The target was a PEP-utilizing enzyme from Rhodococcus pyridinivorans.

Target sequence: MNSNEVNSTMSGNWRVASPGEVRGRAVVVRSQVDLARVTPGSVLVATQTDVNYAAQMLTAAAVLTEDGGRYSHAAIFCRENAIPCMVGIEGLLDAVTDGAEIVVSTGNRTLEIREVQA

Starting nanobody, numbered sequentially along the chain: QVQLVESGGGLVQAGGSLRLSCVVSGSTFNPFFVGWYRQAPGKQRELVAAIVRGRPIYYVDSVKGRFTISKDNAKKTVYLQMNSLKPEDTADYFCNLYGDSYRGLQVWGQGTQVTVSS

Here is the predicted structure of the unmutated complex.
């Protein structure tokens, strides 16, 4: 058992824009420069997305947004391209530390967030 | 250093066709993502088409059915076949790619200009 690991679970009635069960490292995107850190297998975490995110969303293992509903850019784009995606995750950016390991379950509408304390 | 050289642009009448090429040098060619972007004067650069490992081929809605992206791994070349061209397709066209071993940052070449007249 890893005594330095801090695990938390979020759950809610979030909208599943596109289903999937994935695990990956969170990249919290707050500005254009953060997009460059999205690599294959990343979980892209943002308040919302727009057309400038297209390449990075296609690269990501999953996309999670704090804002948005059925017709947000993230929801439509991810549904059309079969990218696991949940939107409307209230408190998302407060709960997820950049670089944390996240286990995403759209079936259960849960996020398991795993961090290692320094 | 990795270099990307785009070619094949030019002046063409509406309804015409062009084939763009992007030759990659200075690295092994094992892309995870290959994409064509365009930028019209006064507008943001937009992703037009992409081949992403494990995903359906992406096309922005305005070019679906008219443009076809392809690649030739042996020639380290990415292509964009553009048919039924419209004045709205007028832009500088740029390619980009990265593999598992590439960092997320990309070097943009000079691009190739496509001008579609009525």
């Amino acid at each position: 058992m890893n005594s330095n690991e801090v695990n938390s679970t979020m759950s809610g009635n979030w909208r599943v824009a596109s289903p999937g069960e994935v695990r990956g490292r969170a990249v919290v995107v707050r500005s254009q420069v953060d997009l460059a850190r999205v690599t294959p297998g990343s979980v892209l975490v943002a308040t919302q997305t727009d057309v400038n995110y297209a390449a990075q969303m296609l690269t990501a293992a999953a996309v999670l947004t704090e804002d948005g509903g059925r017709y947000s850019h993230a929801a439509i784009f991810c549904r059309e391209n079969a990218i696991p995606c949940m939107v409307g995750i209230e408190g998302l950016l407060d709960a997820v530390t950049d670089g944390a390991e996240i286990v995403v379950s759209t079936g259960n509408r849960t996020l398991e967030i795993r961090e290692v304390q320094a | 250093q990795v270099q990307l050289v785009e070619s094949g642009g030019g002046l063409v009448q509406a309804g015409g066709s062009l084939r763009l090429s992007c030759v990659v040098s200075g690295s092994t060619f094992n892309p995870f993502f290959v994409g064509w972007y365009r930028q019209a004067p006064g507008k943001q650069r937009e992703l037009v088409a992409a081949i992403v490992r494990g995903r359906p081929i992406y096309y922005v809605d305005s070019v679906k059915g008219r443009f076809t992206i392809s690649k030739d791994n042996a020639k380290k070349t990415v292509y964009l076949q553009m048919n039924s061209l419209k004045p709205e397709d007028t832009a500088d066209y740029f390619c980009n790619l990265y593999g598992d071993s590439y960092r997320g940052l990309q070097v943009w070449g000079q691009g190739t200009q496509v001008t579609v007249s009525s």

Every structure and outcome described here was computed, and none was measured.

V52I in the binder's CDR2, together with D100A in CDR3, was predicted to bind far worse than the starting design. V52 had rested against the target's helical residue L58, while D100 had only grazed the target's P40. The variant could not be placed reliably on the target. Isoleucine may have crowded a space suited to valine, but the two substitutions could not be judged separately.

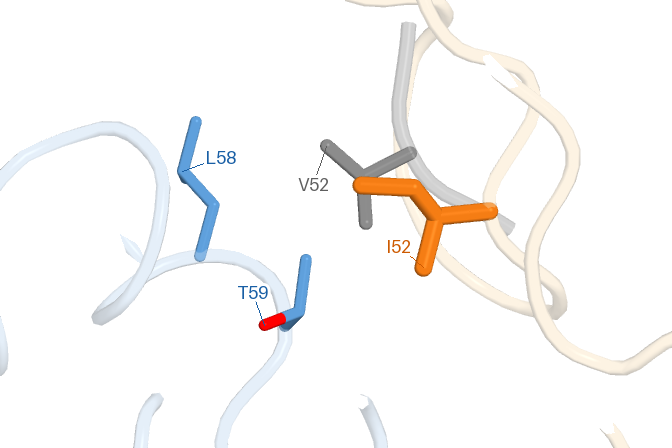
V52I beside target L58 and T59, with the old side chain in gray, the new one in orange and target residues in blue. The close-ups each come from a single predicted structure, whose polar contacts are dashed; the description keeps to bonds found in a majority of the models.

F32Y in CDR1 and R53E in CDR2 were predicted to stabilize the complex, and this variant became the best design so far. Y32 kept the phenylalanine's contacts with target P40 and T59 and also reached T39. Position 53 had no lasting contact with either charge. The binder's R55 exchanged a hydrogen bond to the backbone of target A60 for one to that of N81, and its Y98 stopped leaning on T59. Neither substitution could be credited alone.

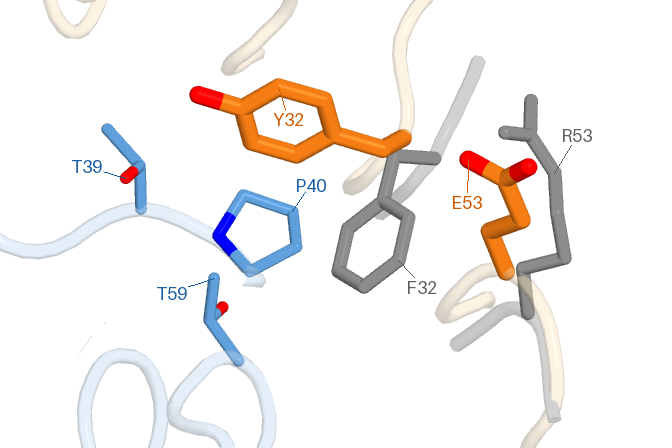
F32Y and R53E, shown with target T39, P40 and T59.

With V52W and R55L, both in CDR2, computed binding fell sharply. V52 and R55 had both lain against target L58, and R55 had also met I83 and bonded to the N81 backbone. No dependable pose emerged. Tryptophan demands much more room than valine, and a leucine side chain cannot donate hydrogen bonds, so either could have been responsible.

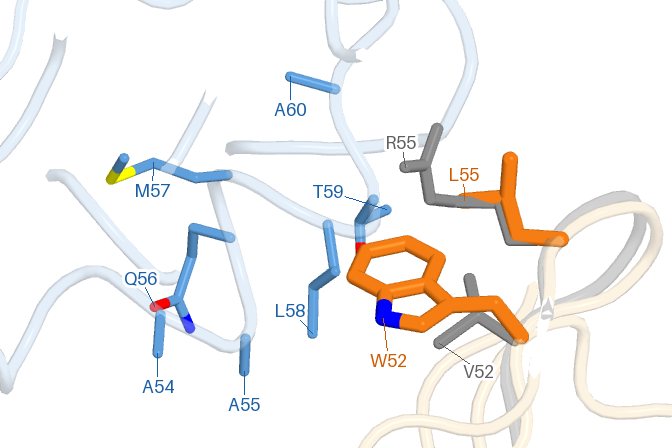
V52W and R55L laid onto the earlier design's pose, with target residues A54 through A60.

F33Y in CDR1, combined with R55H, was expected to reduce affinity greatly, and the binder's position on the target became uncertain. F33 had covered the small, nonpolar target residue A55, where an added hydroxyl might have lacked a partner. Histidine, shorter than arginine and usually uncharged, may have been unable to reach the backbone of target N81.

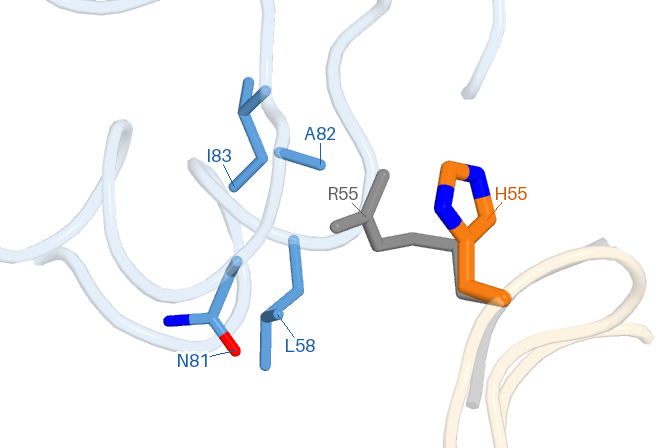
R55H laid onto the earlier design's pose, near target L58, N81, A82 and I83.

F33L alone was predicted to bind better and was carried forward. Where phenylalanine had touched only target A55, leucine touched both A55 and L58. The binder's Y98 again settled against target T59, while R55 lost its packing with L58. A smaller, flexible aliphatic side chain apparently fitted this nonpolar helical surface more closely than a rigid ring.

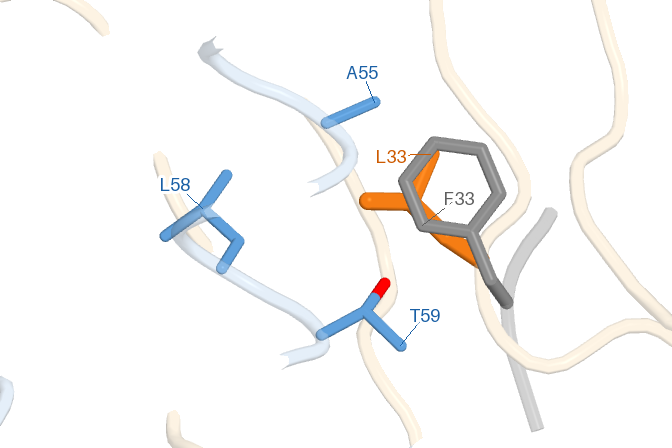
F33L with target A55, L58 and T59.

L33F together with D100L was predicted to destabilize the complex. The restored ring met target A55 but missed L58, which R55 contacted again, and the binder's Y98 came away from target Q56. D100 had only brushed target T39, and leucine found no stable partner there. Undoing the previous gain at position 33 was the simplest explanation, although D100L may have contributed.

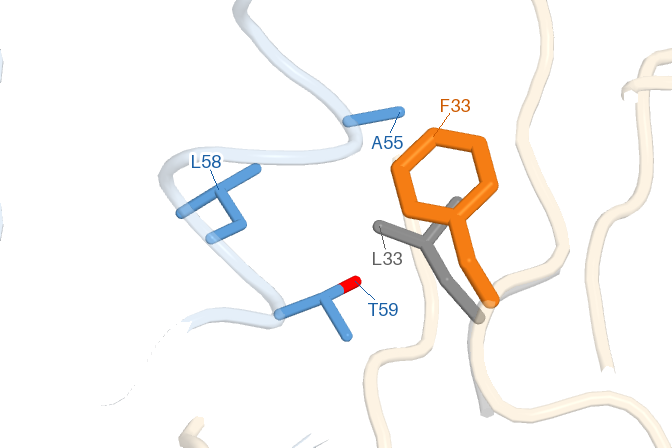
L33F with target A55, L58 and T59.

Y58I, in CDR2, was predicted to be severely damaging, leaving no credible bound arrangement. The tyrosine had stretched across target L58, F77 and N81, all in helices. Isoleucine is hydrophobic but short and branched, so the result suggested that this patch needed the reach and broad face of an aromatic ring.

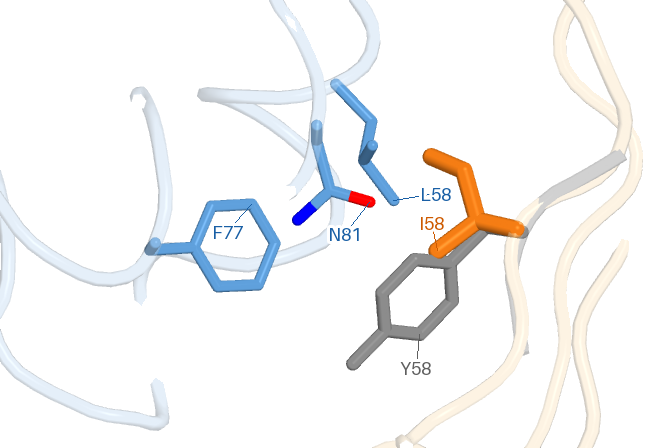
Y58I laid onto the earlier design's pose, with target L58, F77 and N81.

R55H paired with R103Y in CDR3 was predicted to bind much worse. R55 had bonded to the backbone of target L58 and lain against I83, whereas histidine merely skimmed L58. Y103 made a firmer contact with target T39 than the arginine had. Elsewhere, the binder's L33 lost target L58, and Y98 traded its hydrogen bonds to the backbone of target L35 and V38 for one to Q56. The loss of R55's reach was a plausible cause, though it was not isolated.

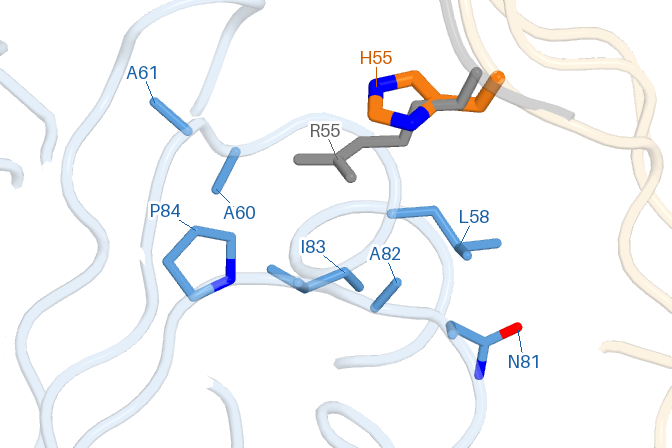
R55H among target L58, A60, A61 and N81 through P84.

R103V was predicted to be tolerated, and the best design so far stayed as it was. R103 had only fleeting contact with target A36, R37 and T39, and valine had no steady contact at all. The binder's R55 replaced L33 against target L58. Position 103 therefore seemed peripheral, with little need for either length or charge.

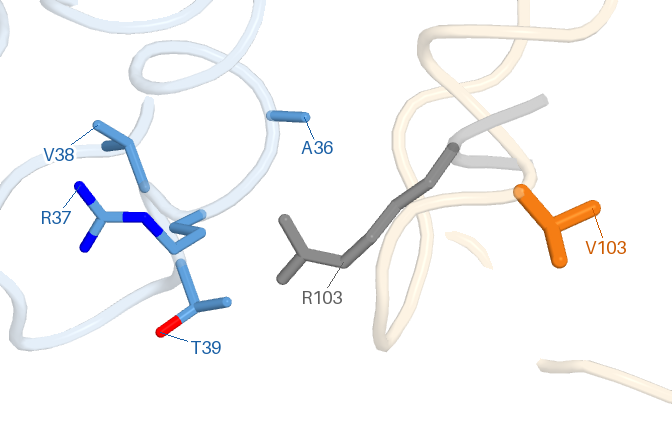
R103V beside target A36, R37, V38 and T39.

V52L with Y98K in CDR3 was expected to reduce affinity. L52 still met target L58, although the binder's L33 no longer did. Y98 had bonded to the backbone of target L35 and V38 while lying against V38, Q56 and T59, but lysine only grazed A55 and Q56. A charged side chain probably replaced that packing poorly, though the larger residue at position 52 may have shared the cost.

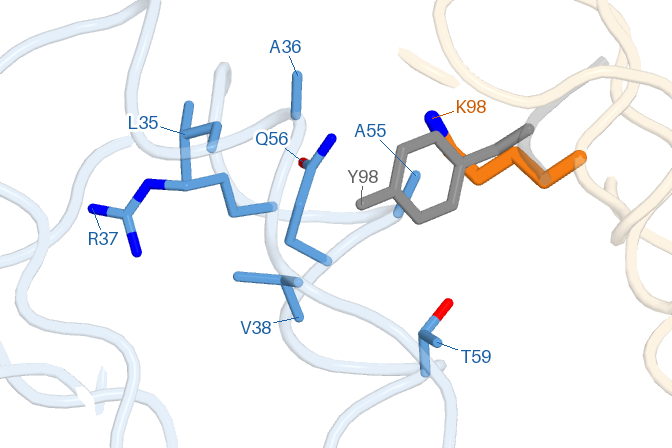
Y98K with target L35 through V38, A55, Q56 and T59.

For R55S and R103W, computed binding dropped steeply and no trustworthy pose was found. Serine can form hydrogen bonds, but it was probably too short to reach the backbone of target L58 or to cover I83 as arginine had. Because R103 had been at the margin of the interface, suspicion fell mainly on position 55.

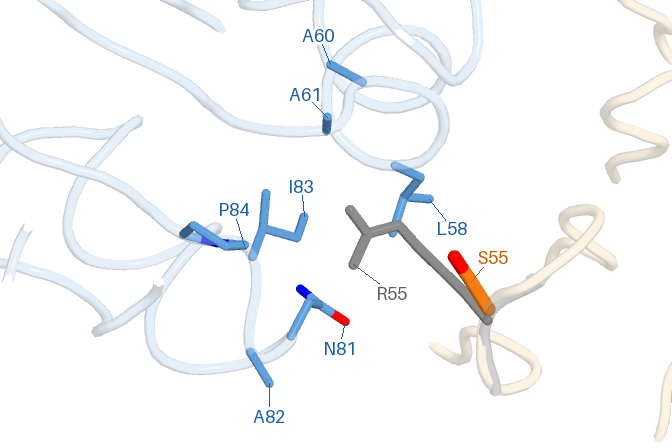
R55S laid onto the earlier design's pose, with target L58, A60, A61 and N81 through P84.

Y32F and Y58W were predicted to be advantageous, giving a new best design so far. F32 touched target T39, P40 and T59 just as tyrosine had. W58 preserved the contacts with target L58 and F77 and made a hydrogen bond to N81, which tyrosine had simply rested against. An indole offers both a wide nonpolar face and an NH donor, a combination that seemed to suit this mixed patch.

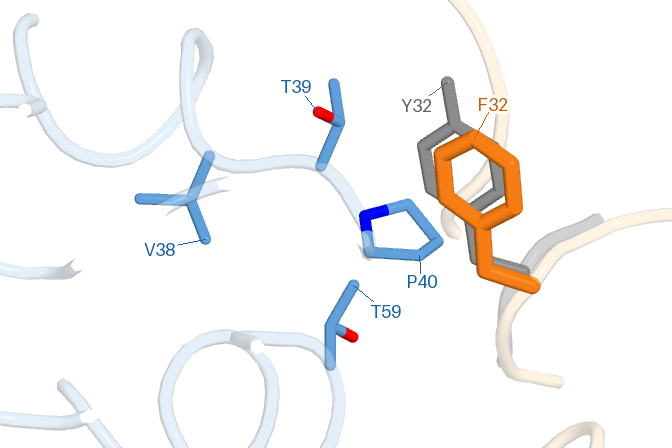
Y32F with target V38, T39, P40 and T59.

F32Y on its own left computed binding essentially unchanged, and F32 was retained. Either ring lay against target T39, P40 and T59. The binder's R55 again replaced L33 against target L58, and Y98 switched its hydrogen bonding from the target's L35 and V38 backbone to Q56. With the hydroxyl at position 32 making so little difference, the preceding gain could be attributed to Y58W. It also hinted that R53E had mattered earlier, although no contact showed how.

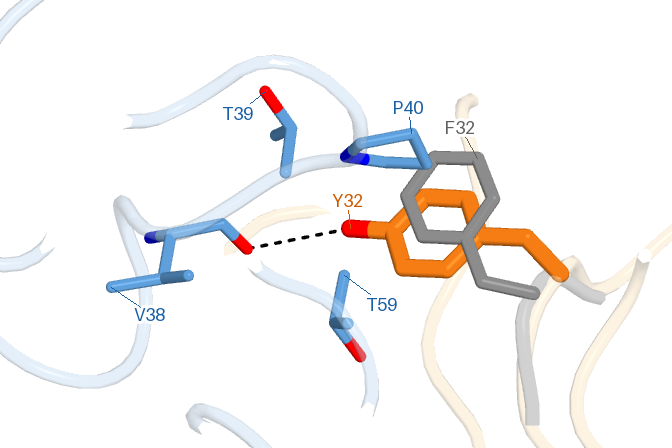
F32Y with target V38, T39, P40 and T59.

L105V, in CDR3, was predicted to be neutral and was not adopted. L105 had touched target A36 in the starting design, but by this stage it only brushed Q56. The shorter valine had no persistent contact, so there was apparently little to lose.

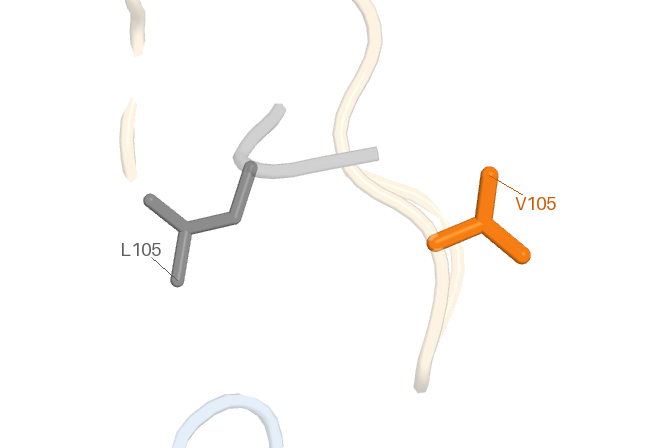
L105V with the old binder laid onto the new pose, and no target residue near enough to be drawn.

L33I was predicted to destabilize the complex strongly. Isoleucine kept the contact with target A55 but not L58. The binder's Y98 lost its packing with target T59 and gained contact with A36, including a backbone hydrogen bond. Since leucine and isoleucine are isomers, shape was the likely cause, with branching nearer the backbone altering the fit. The missing L58 contact could not explain so large a drop, because tolerated variants had lost it too.

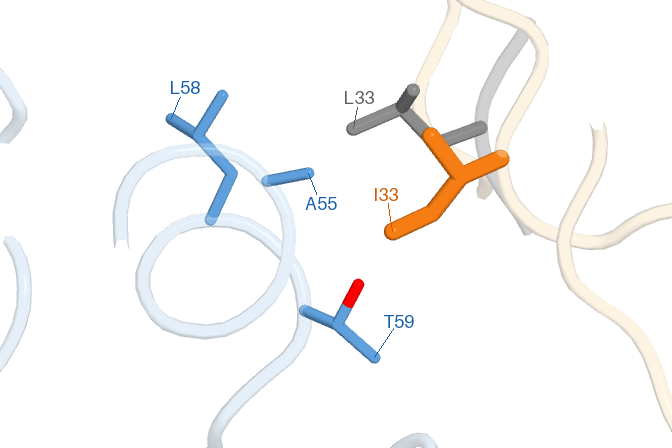
L33I with target A55, L58 and T59.

Y98M and R103W together were predicted to bind about as well as the best design so far, which was kept. Methionine gave up the hydrogen bonds to the backbone of target L35 and V38 but nestled against A55 and T59. W103 found no steady partner, and the binder's L33 lost target L58. Nonpolar packing thus appeared able to stand in for tyrosine's polar contacts. The tolerance of W103 here also pointed to R55S as the cause of the earlier loss.

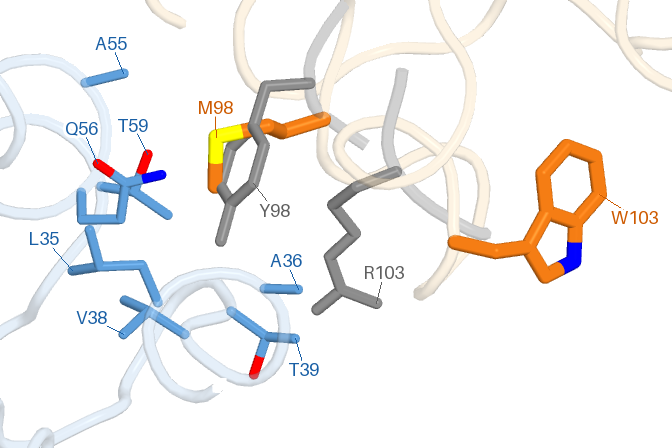
Y98M and R103W with target L35, A36, V38, T39, A55, Q56 and T59.

L33F with D100S was predicted to bind worse. Phenylalanine once more touched target A55 without L58, which the binder's R55 took up, and neither aspartate nor serine at position 100 held a contact. The decline with both leucine and serine at position 100 supported the inference that the ring at position 33 was responsible.

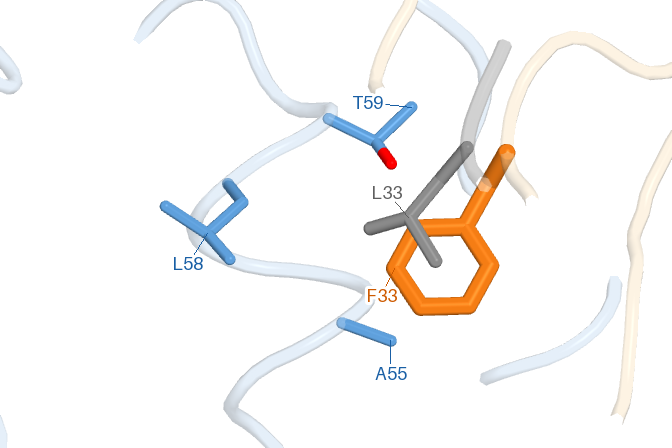
L33F with target A55, L58 and T59.

The best design overall carried F33L, R53E and Y58W, with position 32 back at its original phenylalanine. It was predicted to bind far better than the start, with moderate confidence in the modelled interface.

Final sequence: QVQLVESGGGLVQAGGSLRLSCVVSGSTFNPFLVGWYRQAPGKQRELVAAIVEGRPIWYVDSVKGRFTISKDNAKKTVYLQMNSLKPEDTADYFCNLYGDSYRGLQVWGQGTQVTVSS

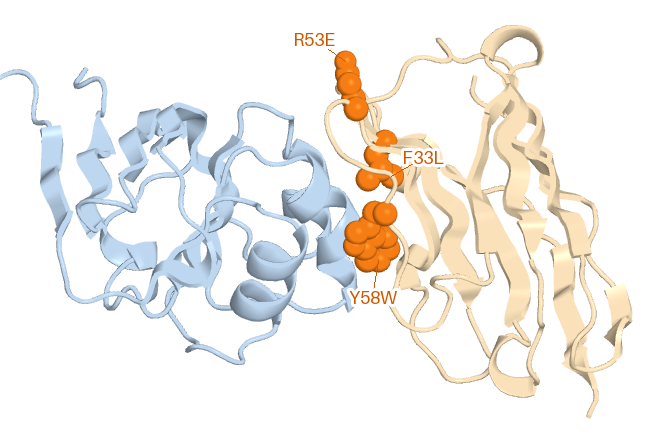
The final complex, with the target in pale blue, the binder in pale orange and side chains that differ from the start as orange spheres.

The predictions favored a binder that closely covered the target's helical surface at A54, A55, L58 and T59. Binder position 33 did best with leucine, rather than phenylalanine or isoleucine. Position 58 favored a large aromatic, especially tryptophan, which spanned target L58 and F77 and bonded to N81. Position 55 favored arginine, long enough to lie along target I83 and bond to the backbone of L58 and N81. Every variant replacing it fared far worse, though each carried another substitution. The same caveat applied to V52, where all variants with a larger residue lost predicted affinity.

Around this core, phenylalanine or tyrosine served at binder position 32, against target T39, P40 and T59. Position 98 accepted tyrosine or methionine against target T59, while the variant with lysine did worse. Framework L47 covered target A54 and A55, and framework D61 sat near the like-charged target E80, but neither was varied. E53 was retained without a clear structural role, and positions 100, 103 and 105 offered little contact. The predictions argued chiefly against shortening binder residues 55 and 58, enlarging residue 52, or changing the shape of leucine 33.